Nanobody changes at the surface of ferrous iron transport protein A

The target is ferrous iron transport protein A from an Acholeplasmataceae bacterium: MRKLVSLNMLKIGQTLSVRELSGPKDIKYKLYDLGITKGVKLTLISKSPLGDPFNILVRGYNLAIEKELAIKIKGTLL

The starting nanobody, numbered sequentially along its chain, is: QVQLQESGGGLVQPGGSLRLSCSASGSGYILYNMGWYRQALGKQRELVANINTGGNTWYIDSVKGRFTISRDNAKNMVYLQMNSLKPEDTAVYFCNANMRRLGVRYISQTYWGQGTQVTVSS

Predicted complex (target, then binder):
Amino acid sequence: MRKLVSLNMLKIGQTLSVRELSGPKDIKYKLYDLGITKGVKLTLISKSPLGDPFNILVRGYNLAIEKELAIKIKGTLL
Amino acid sequence: QVQLQESGGGLVQPGGSLRLSCSASGSGYILYNMGWYRQALGKQRELVANINTGGNTWYIDSVKGRFTISRDNAKNMVYLQMNSLKPEDTAVYFCNANMRRLGVRYISQTYWGQGTQVTVSS
Repeated sequence: MRKLVSLNMLKIGQTLSVRELSGPKDIKYKLYDLGITKGVKLTLISKSPLGDPFNILVRGYNLAIEKELAIKIKGTLL
Repeated sequence: QVQLQESGGGLVQPGGSLRLSCSASGSGYILYNMGWYRQALGKQRELVANINTGGNTWYIDSVKGRFTISRDNAKNMVYLQMNSLKPEDTAVYFCNANMRRLGVRYISQTYWGQGTQVTVSS
């Protein structure tokens, strides 16, 4: 079984294939509406030196993810 | 739609000062992280200063002690006070902000201004 990593652990330029989304139902539903579901690829484009947000590329568009959510998005490194 | 507008750029002699301002327009959002980037001719854009909602700040080493980032949340403004300017500070300065819609947690979108020229003549 491959080890899962959370989005906040990525280095700039790394891509995560989503395997698990944890947290409250309303947060998961918002992620699903944004197209962030199991198997989707997320690439870390930049990260604030203050610790968040994490700017990711997903499905051709950019999102900024705050640390509290980044720790709940887990997957395998590609 | 959210728009960011920079002002306060110009021509200044070495050792001089400038204050850049950035206003955010639009409604239904709050400002999360804000920052200033710069891009000198022929160079890649680099982060100069960053400020979060708690008022914590970060600066690139070359501007520490000379530049101060601040924010006025009531006016949706971010500022960059630039003192002791050097010719190597010459660049287009861009305002950047992460905008979170009211009622949304943890997710924001990144917006950029069009830039303001700062020229420090030697």

All structures and effects on binding here are a prediction model's presumably sensible guesses, and none has been measured.

1. What does p.Val104Tyr do in the binder's CDR3? The candidate is expected to be a stronger binder and becomes the parent, the design on which further changes are made. Valine has no lasting contact with the target, whereas tyrosine lies against the target's helical Lys30 and Leu34 and hydrogen-bonds to its Asp33. The longer aromatic side chain probably reaches surface that valine leaves uncovered. Elsewhere, binder Asn33 loses its hydrogen bond to target Ser48.

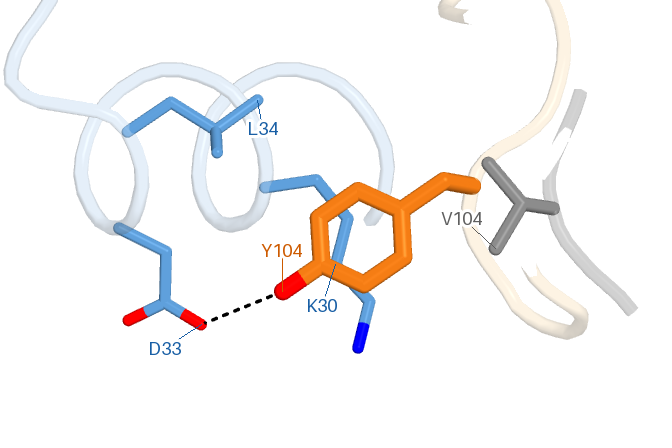
p.Val104Tyr beside target Lys30, Asp33 and Leu34, with the old side chain gray, the new one orange and the target's residues blue. Dashes in these pictures mark polar contacts in a single prediction; the discussion ignores those that don't recur across predictions.

2. How does the parent respond to p.Ser108Tyr, also in CDR3? The modelled interaction gets much weaker, and the change is dropped. Ser108 pairs backbone to backbone with Ala64, in a strand of the target. The tyrosine candidate cannot be placed reliably, so there are no new contacts to explain the result.

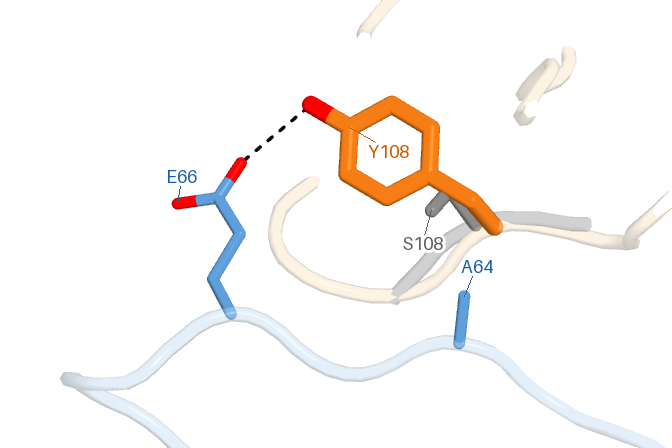
p.Ser108Tyr with target Ala64 and Glu66.

3. What if p.Ser108Tyr comes together with p.Leu102Pro in the same loop? The predicted effect is negative, though less so than for tyrosine alone, and the parent stays. Tyr108 keeps the backbone bond to target Ala64 and both touches and hydrogen-bonds to target Glu66, which loses its salt bridge with binder Arg100. Neither leucine nor proline at 102 has a steady target contact, so proline may soften the setback by restricting the loop's shape.

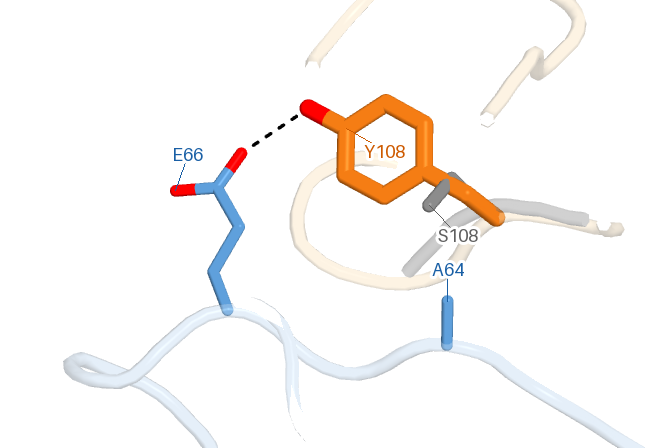
p.Ser108Tyr in the double candidate, with target Ala64 and Glu66.

4. How does p.Tyr32Thr fare in CDR1? It is predicted to be deleterious and is not kept. Tyr32 hydrogen-bonds to target Asp52 and rests against that residue, Pro53 and Glu66. Threonine only grazes Glu66, and binder Asn33 also loses its bond to the backbone of target Asp52. Threonine has a hydroxyl too, but apparently lacks the reach to use it here.

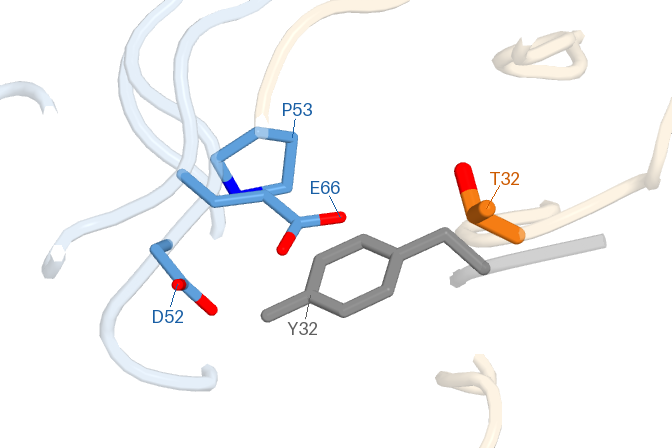
p.Tyr32Thr with target Asp52, Pro53 and Glu66.

5. What follows from p.Asn33Glu, next door in CDR1? This candidate is expected to be a weaker binder and is set aside. Glutamate still meets target Pro53 and gains a hydrogen bond to target Ser48, but gives up asparagine's bond to the backbone of target Asp52. Binder Asn50 also loses contact with target Leu50. A carboxylate cannot donate a hydrogen bond as an amide can, and its charge may be unwelcome near that aspartate.

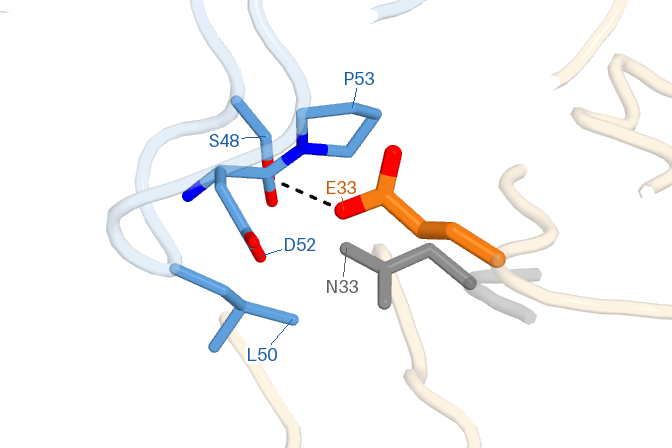
p.Asn33Glu with target Ser48, Leu50, Asp52 and Pro53.

6. What does a positive charge do in CDR3, with p.Ser108Lys? The predicted effect is strongly negative, leaving the parent in place. No dependable complex emerges, so the fate of the backbone pairing with target Ala64 is unknown, as is the cause of the decline.

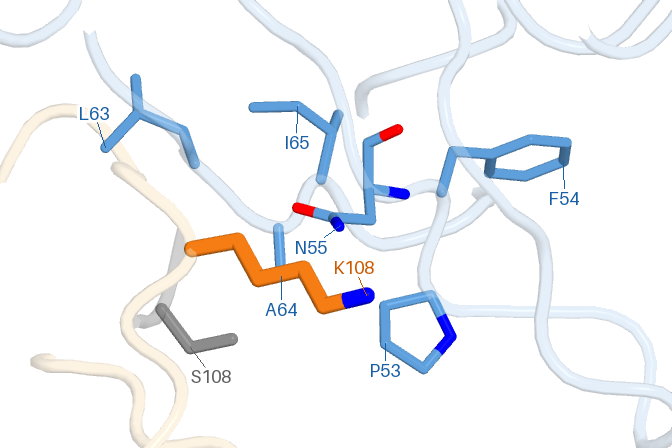
p.Ser108Lys laid onto the parent's pose, near target Pro53, Phe54, Asn55, Leu63, Ala64 and Ile65.

7. How does p.Asn33Gln compare with the parent? It is predicted to be about neutral and is not adopted. Glutamine, an amide one carbon longer than asparagine, keeps the bond to the backbone of target Asp52 and adds one to target Ser48, but loses contact with target Pro53. The gain and the loss may cancel.

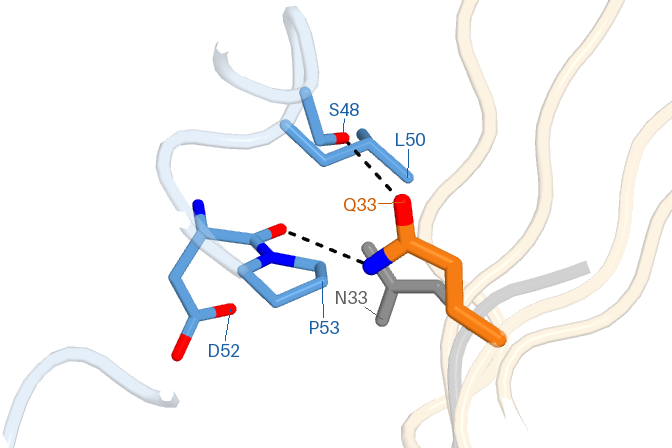
p.Asn33Gln with target Ser48, Leu50, Asp52 and Pro53.

8. What comes of combining p.Asn56Tyr in CDR2 with p.Gly103Glu in CDR3? The modelled interaction becomes far weaker, and both changes are discarded. In the parent, Asn56 only brushes target Leu50, and Gly103 has similarly faint contact with target Lys30. The candidate has no trustworthy binding arrangement, and neither change can be blamed individually.

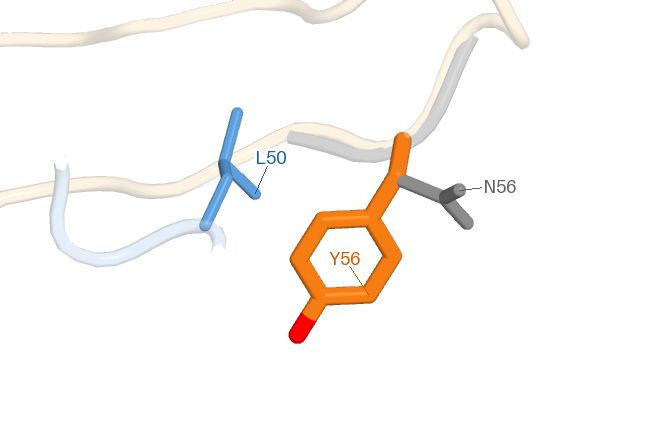
p.Asn56Tyr laid onto the parent's pose, near target Leu50.

9. What happens when p.Asn33Gln is paired with p.Leu102Pro? The pair is predicted to be beneficial, and both changes pass into the new parent. Gln33 bonds to target Ser48 and the backbone of target Asp52, this time while also touching Pro53. Binder Tyr104 loses its hydrogen bond to target Asp33, which therefore seems dispensable. Since glutamine alone is neutral, adding proline makes the difference on this background. Pro102 has no persistent target contact, so its effect is presumably indirect, perhaps a steadier CDR3.

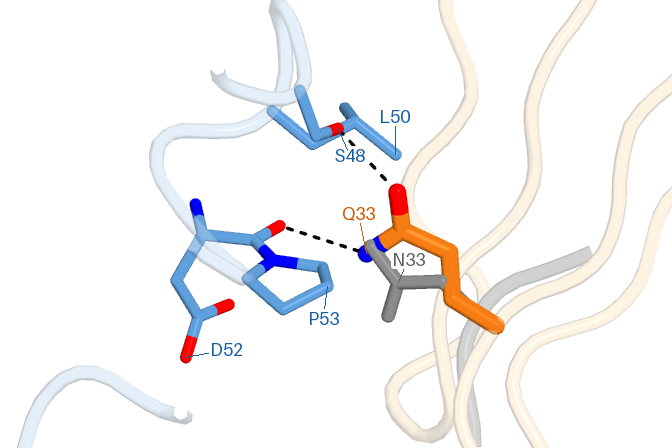
p.Asn33Gln in the double candidate, with target Ser48, Leu50, Asp52 and Pro53.

10. How does this parent take p.Ser108Phe? The candidate is expected to be a much weaker binder, so serine stays. Phenylalanine preserves the backbone bond to target Ala64 and lies against that residue, Pro53, Ile65 and Glu66. The added contacts do not explain the decline, although a wholly nonpolar ring beside the glutamate's charge could be costly.

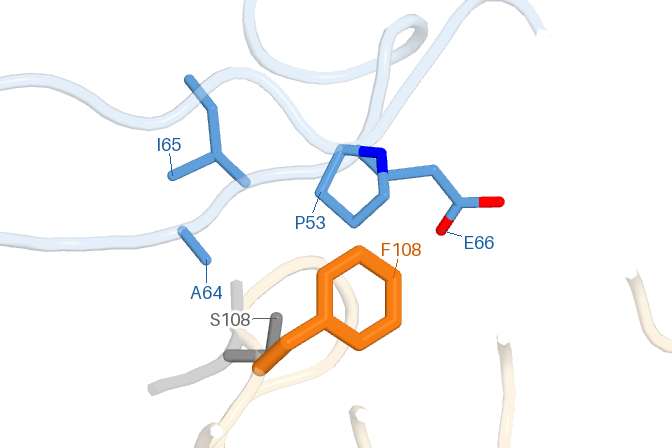
p.Ser108Phe with target Pro53, Ala64, Ile65 and Glu66.

11. And what of p.Ser108Tyr, now that Gln33 and Pro102 are both present? The modelled interaction gets stronger, and this candidate becomes the parent. Tyr108 retains the backbone bond to target Ala64, rests against target Glu66 and hydrogen-bonds to it. Binder Gln33 gains contact with target Leu50, and binder Ile107 with target Leu63, while the salt bridges from binder Arg100 and Arg105 to target Glu66 and Asp26, respectively, disappear. The contrast with phenylalanine points to the hydroxyl, but context matters too: candidate 3 differs only in having Asn33 and falls short of its own parent.

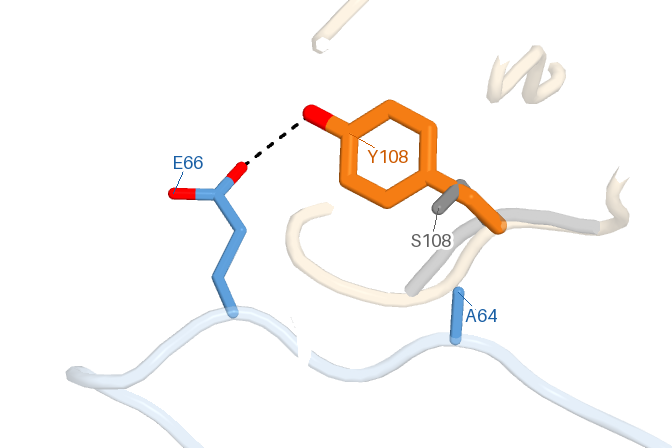
p.Ser108Tyr with target Ala64 and Glu66.

12. What is the effect of p.Trp58Phe in CDR2? The predicted interaction is essentially unchanged, and the parent keeps tryptophan. Both rings sit against Pro49 and Leu50 in a loop of the target, suggesting that the smaller aromatic side chain is enough to cover this hydrophobic patch.

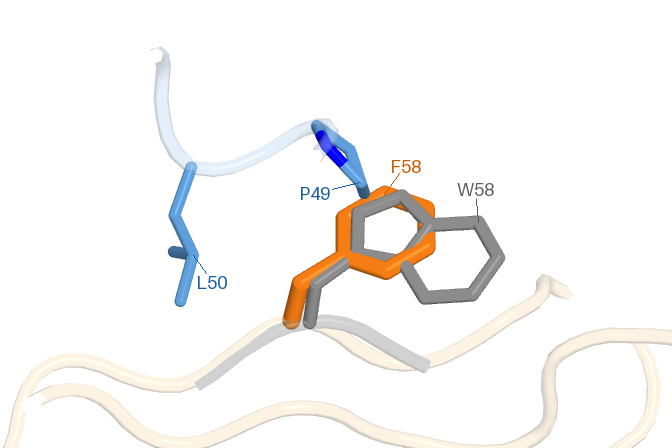
p.Trp58Phe with target Pro49 and Leu50.

13. Where does p.Asn50Gly, also in CDR2, lead? It is predicted to be highly deleterious and goes no further. Binder Asn50 hydrogen-bonds to target Ser48 and touches target Leu50. Glycine has no side chain for either job and may also loosen the binder's backbone, but the complex is too uncertain to confirm either explanation.

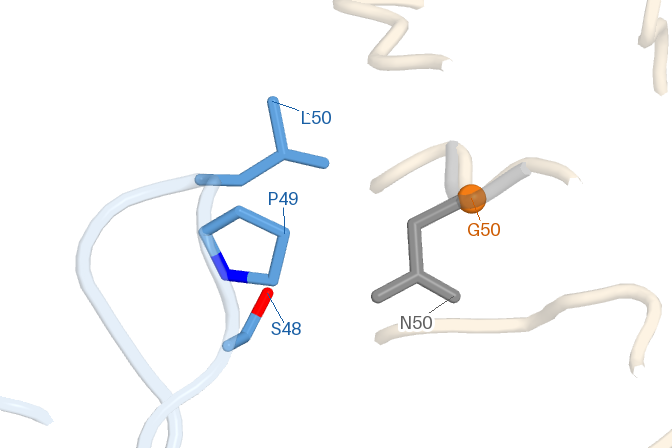
p.Asn50Gly laid onto the parent's pose, near target Ser48, Pro49 and Leu50.

14. What does p.Tyr32Phe do in CDR1? The modelled interaction weakens sharply, and tyrosine is retained. The ring still meets target Asp52, Pro53 and Glu66, but without the hydroxyl the hydrogen bond to Asp52 is gone. Elsewhere, binder Ile107 loses target Leu63 and binder Tyr108 settles against target Ala64. Together with the threonine result, this suggests that position 32 needs a hydroxyl held far enough out to reach the aspartate.

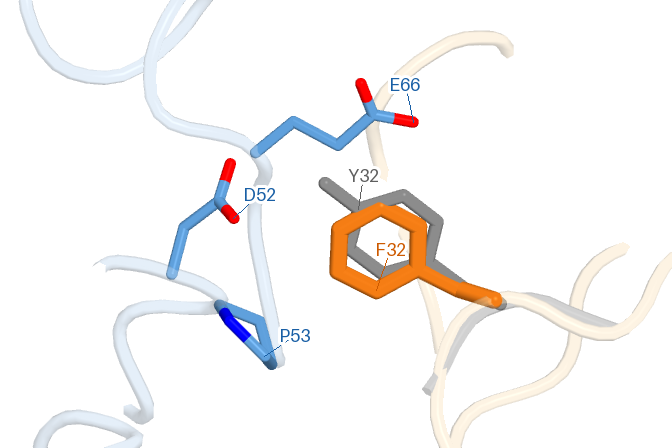
p.Tyr32Phe with target Asp52, Pro53 and Glu66.

15. How does p.Tyr32Phe fare alongside p.Tyr106Arg in CDR3? The predicted effect is strongly negative, and neither change is kept. Like tyrosine, Arg106 pairs with the backbone of target Glu66 and touches Glu66, Glu68 and Leu69. Tyrosine's hydrogen bond to target Glu68 gives way to salt bridges with both glutamates, while Phe32 again lacks the bond to target Asp52. The charge pairing does not rescue the candidate, but because Phe32 alone is already very unfavorable, arginine's own effect is unclear.

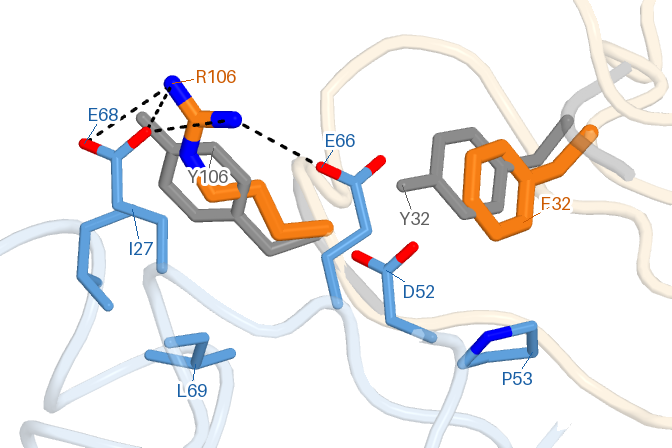
p.Tyr106Arg and p.Tyr32Phe with target Ile27, Asp52, Pro53, Glu66, Glu68 and Leu69.

16. What results from exchanging isomers in CDR3, with p.Ile107Leu? The candidate is expected to be a far weaker binder and is passed over. Ile107 nestles among target Leu31, Leu34, Leu63, Ile65 and Leu69, a hydrophobic cluster formed by helices and strand. Leucine keeps these contacts except for Leu63. The two side chains are equally large but branch at different carbons, so shape probably matters here as well as hydrophobicity.

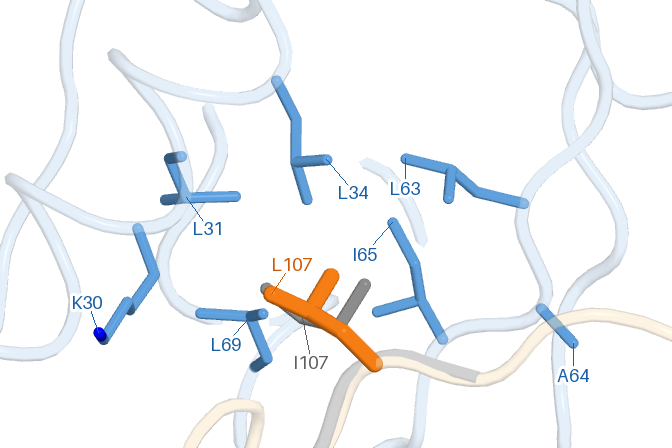
p.Ile107Leu with target Lys30, Leu31, Leu34, Leu63, Ala64, Ile65 and Leu69.

17. What about the adjacent changes p.Ile107Tyr and p.Tyr108Arg? Together they are predicted to be severely deleterious, so the parent stands. The model finds no convincing placement for this binder. Tyrosine may be too bulky for the cluster that holds Ile107, and arginine removes the phenol that meets target Glu66, but the two effects cannot be separated.

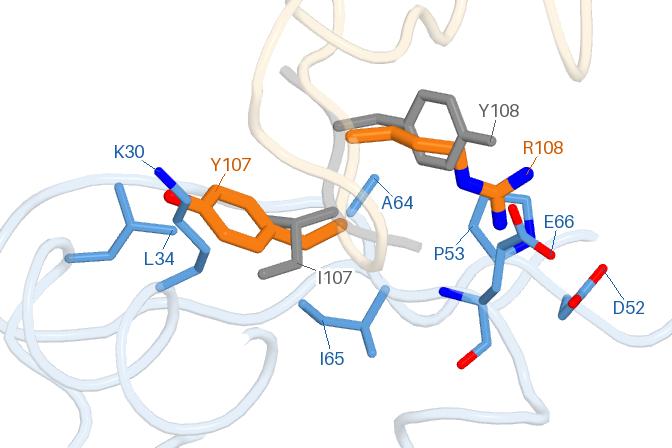
p.Ile107Tyr and p.Tyr108Arg laid onto the parent's pose, near target Lys30, Leu34, Asp52, Pro53, Ala64, Ile65 and Glu66.

18. How do p.Gln33Lys in CDR1 and p.Tyr106Met in CDR3 work together? The modelled interaction gets much weaker, and the parent is unchanged. Lys33 touches only target Pro53, forfeiting Leu50 and the bonds to Ser48 and the Asp52 backbone. Met106 keeps the backbone pairing with target Glu66 and the contacts with Glu66, Glu68 and Leu69, and adds target Ile27, but loses the hydrogen bond to Glu68. Binder Tyr32 also rests less closely on target Asp52. Lost hydrogen bonds at either position could be responsible.

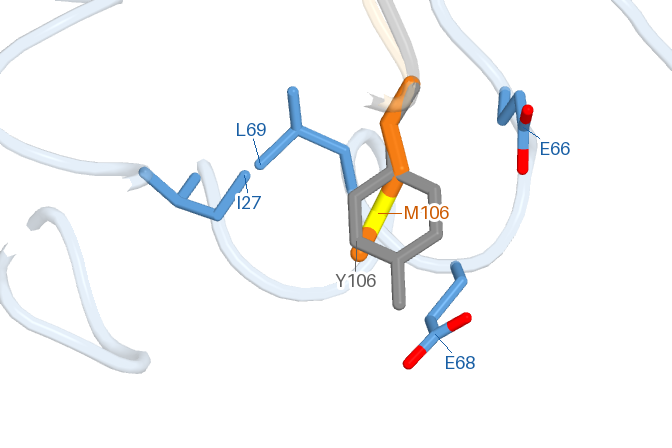
p.Tyr106Met with target Ile27, Glu66, Glu68 and Leu69.

The best design is candidate 11, carrying p.Asn33Gln, p.Leu102Pro, p.Val104Tyr and p.Ser108Tyr. It has a confidently modelled interface and is expected to be a much stronger binder than the starting nanobody.

Its sequence is: QVQLQESGGGLVQPGGSLRLSCSASGSGYILYQMGWYRQALGKQRELVANINTGGNTWYIDSVKGRFTISRDNAKNMVYLQMNSLKPEDTAVYFCNANMRRPGYRYIYQTYWGQGTQVTVSS

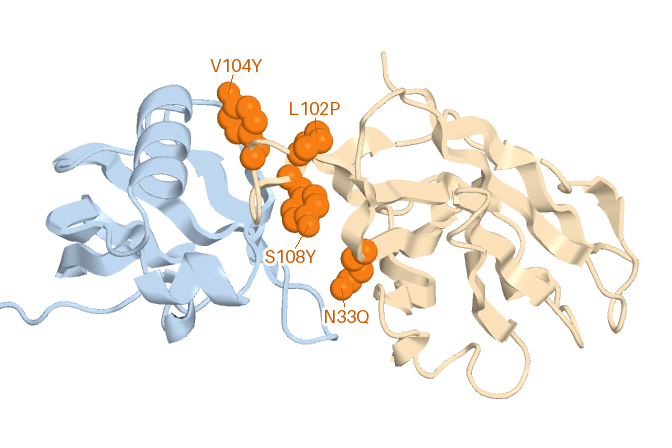
The whole final complex, with the target pale blue, the binder pale orange and the side chains that differ from the start as orange spheres.

For this target, the predictions favor a CDR3 that pairs through the backbone of residues 106 and 108 with target Glu66 and Ala64, with isoleucine at 107 fitted into the hydrophobic cluster. Tyrosine at 104 covers target Lys30 and Leu34, and the best design keeps tyrosine at 106 beside target Glu68. Tyrosine at 108 suits target Glu66, but is favored only with both Gln33 and Pro102 present.

Along the target loop from Ser48 to Pro53, the predictions favor tyrosine at binder position 32, an uncharged amide at 33, asparagine at 50, and tryptophan or phenylalanine at 58. They argue against phenylalanine or threonine at 32, glutamate at 33, glycine at 50, leucine at 107, and phenylalanine or lysine at 108. Well-placed hydrogen bonds and a close hydrophobic fit appear to count for more than extra contacts or salt bridges.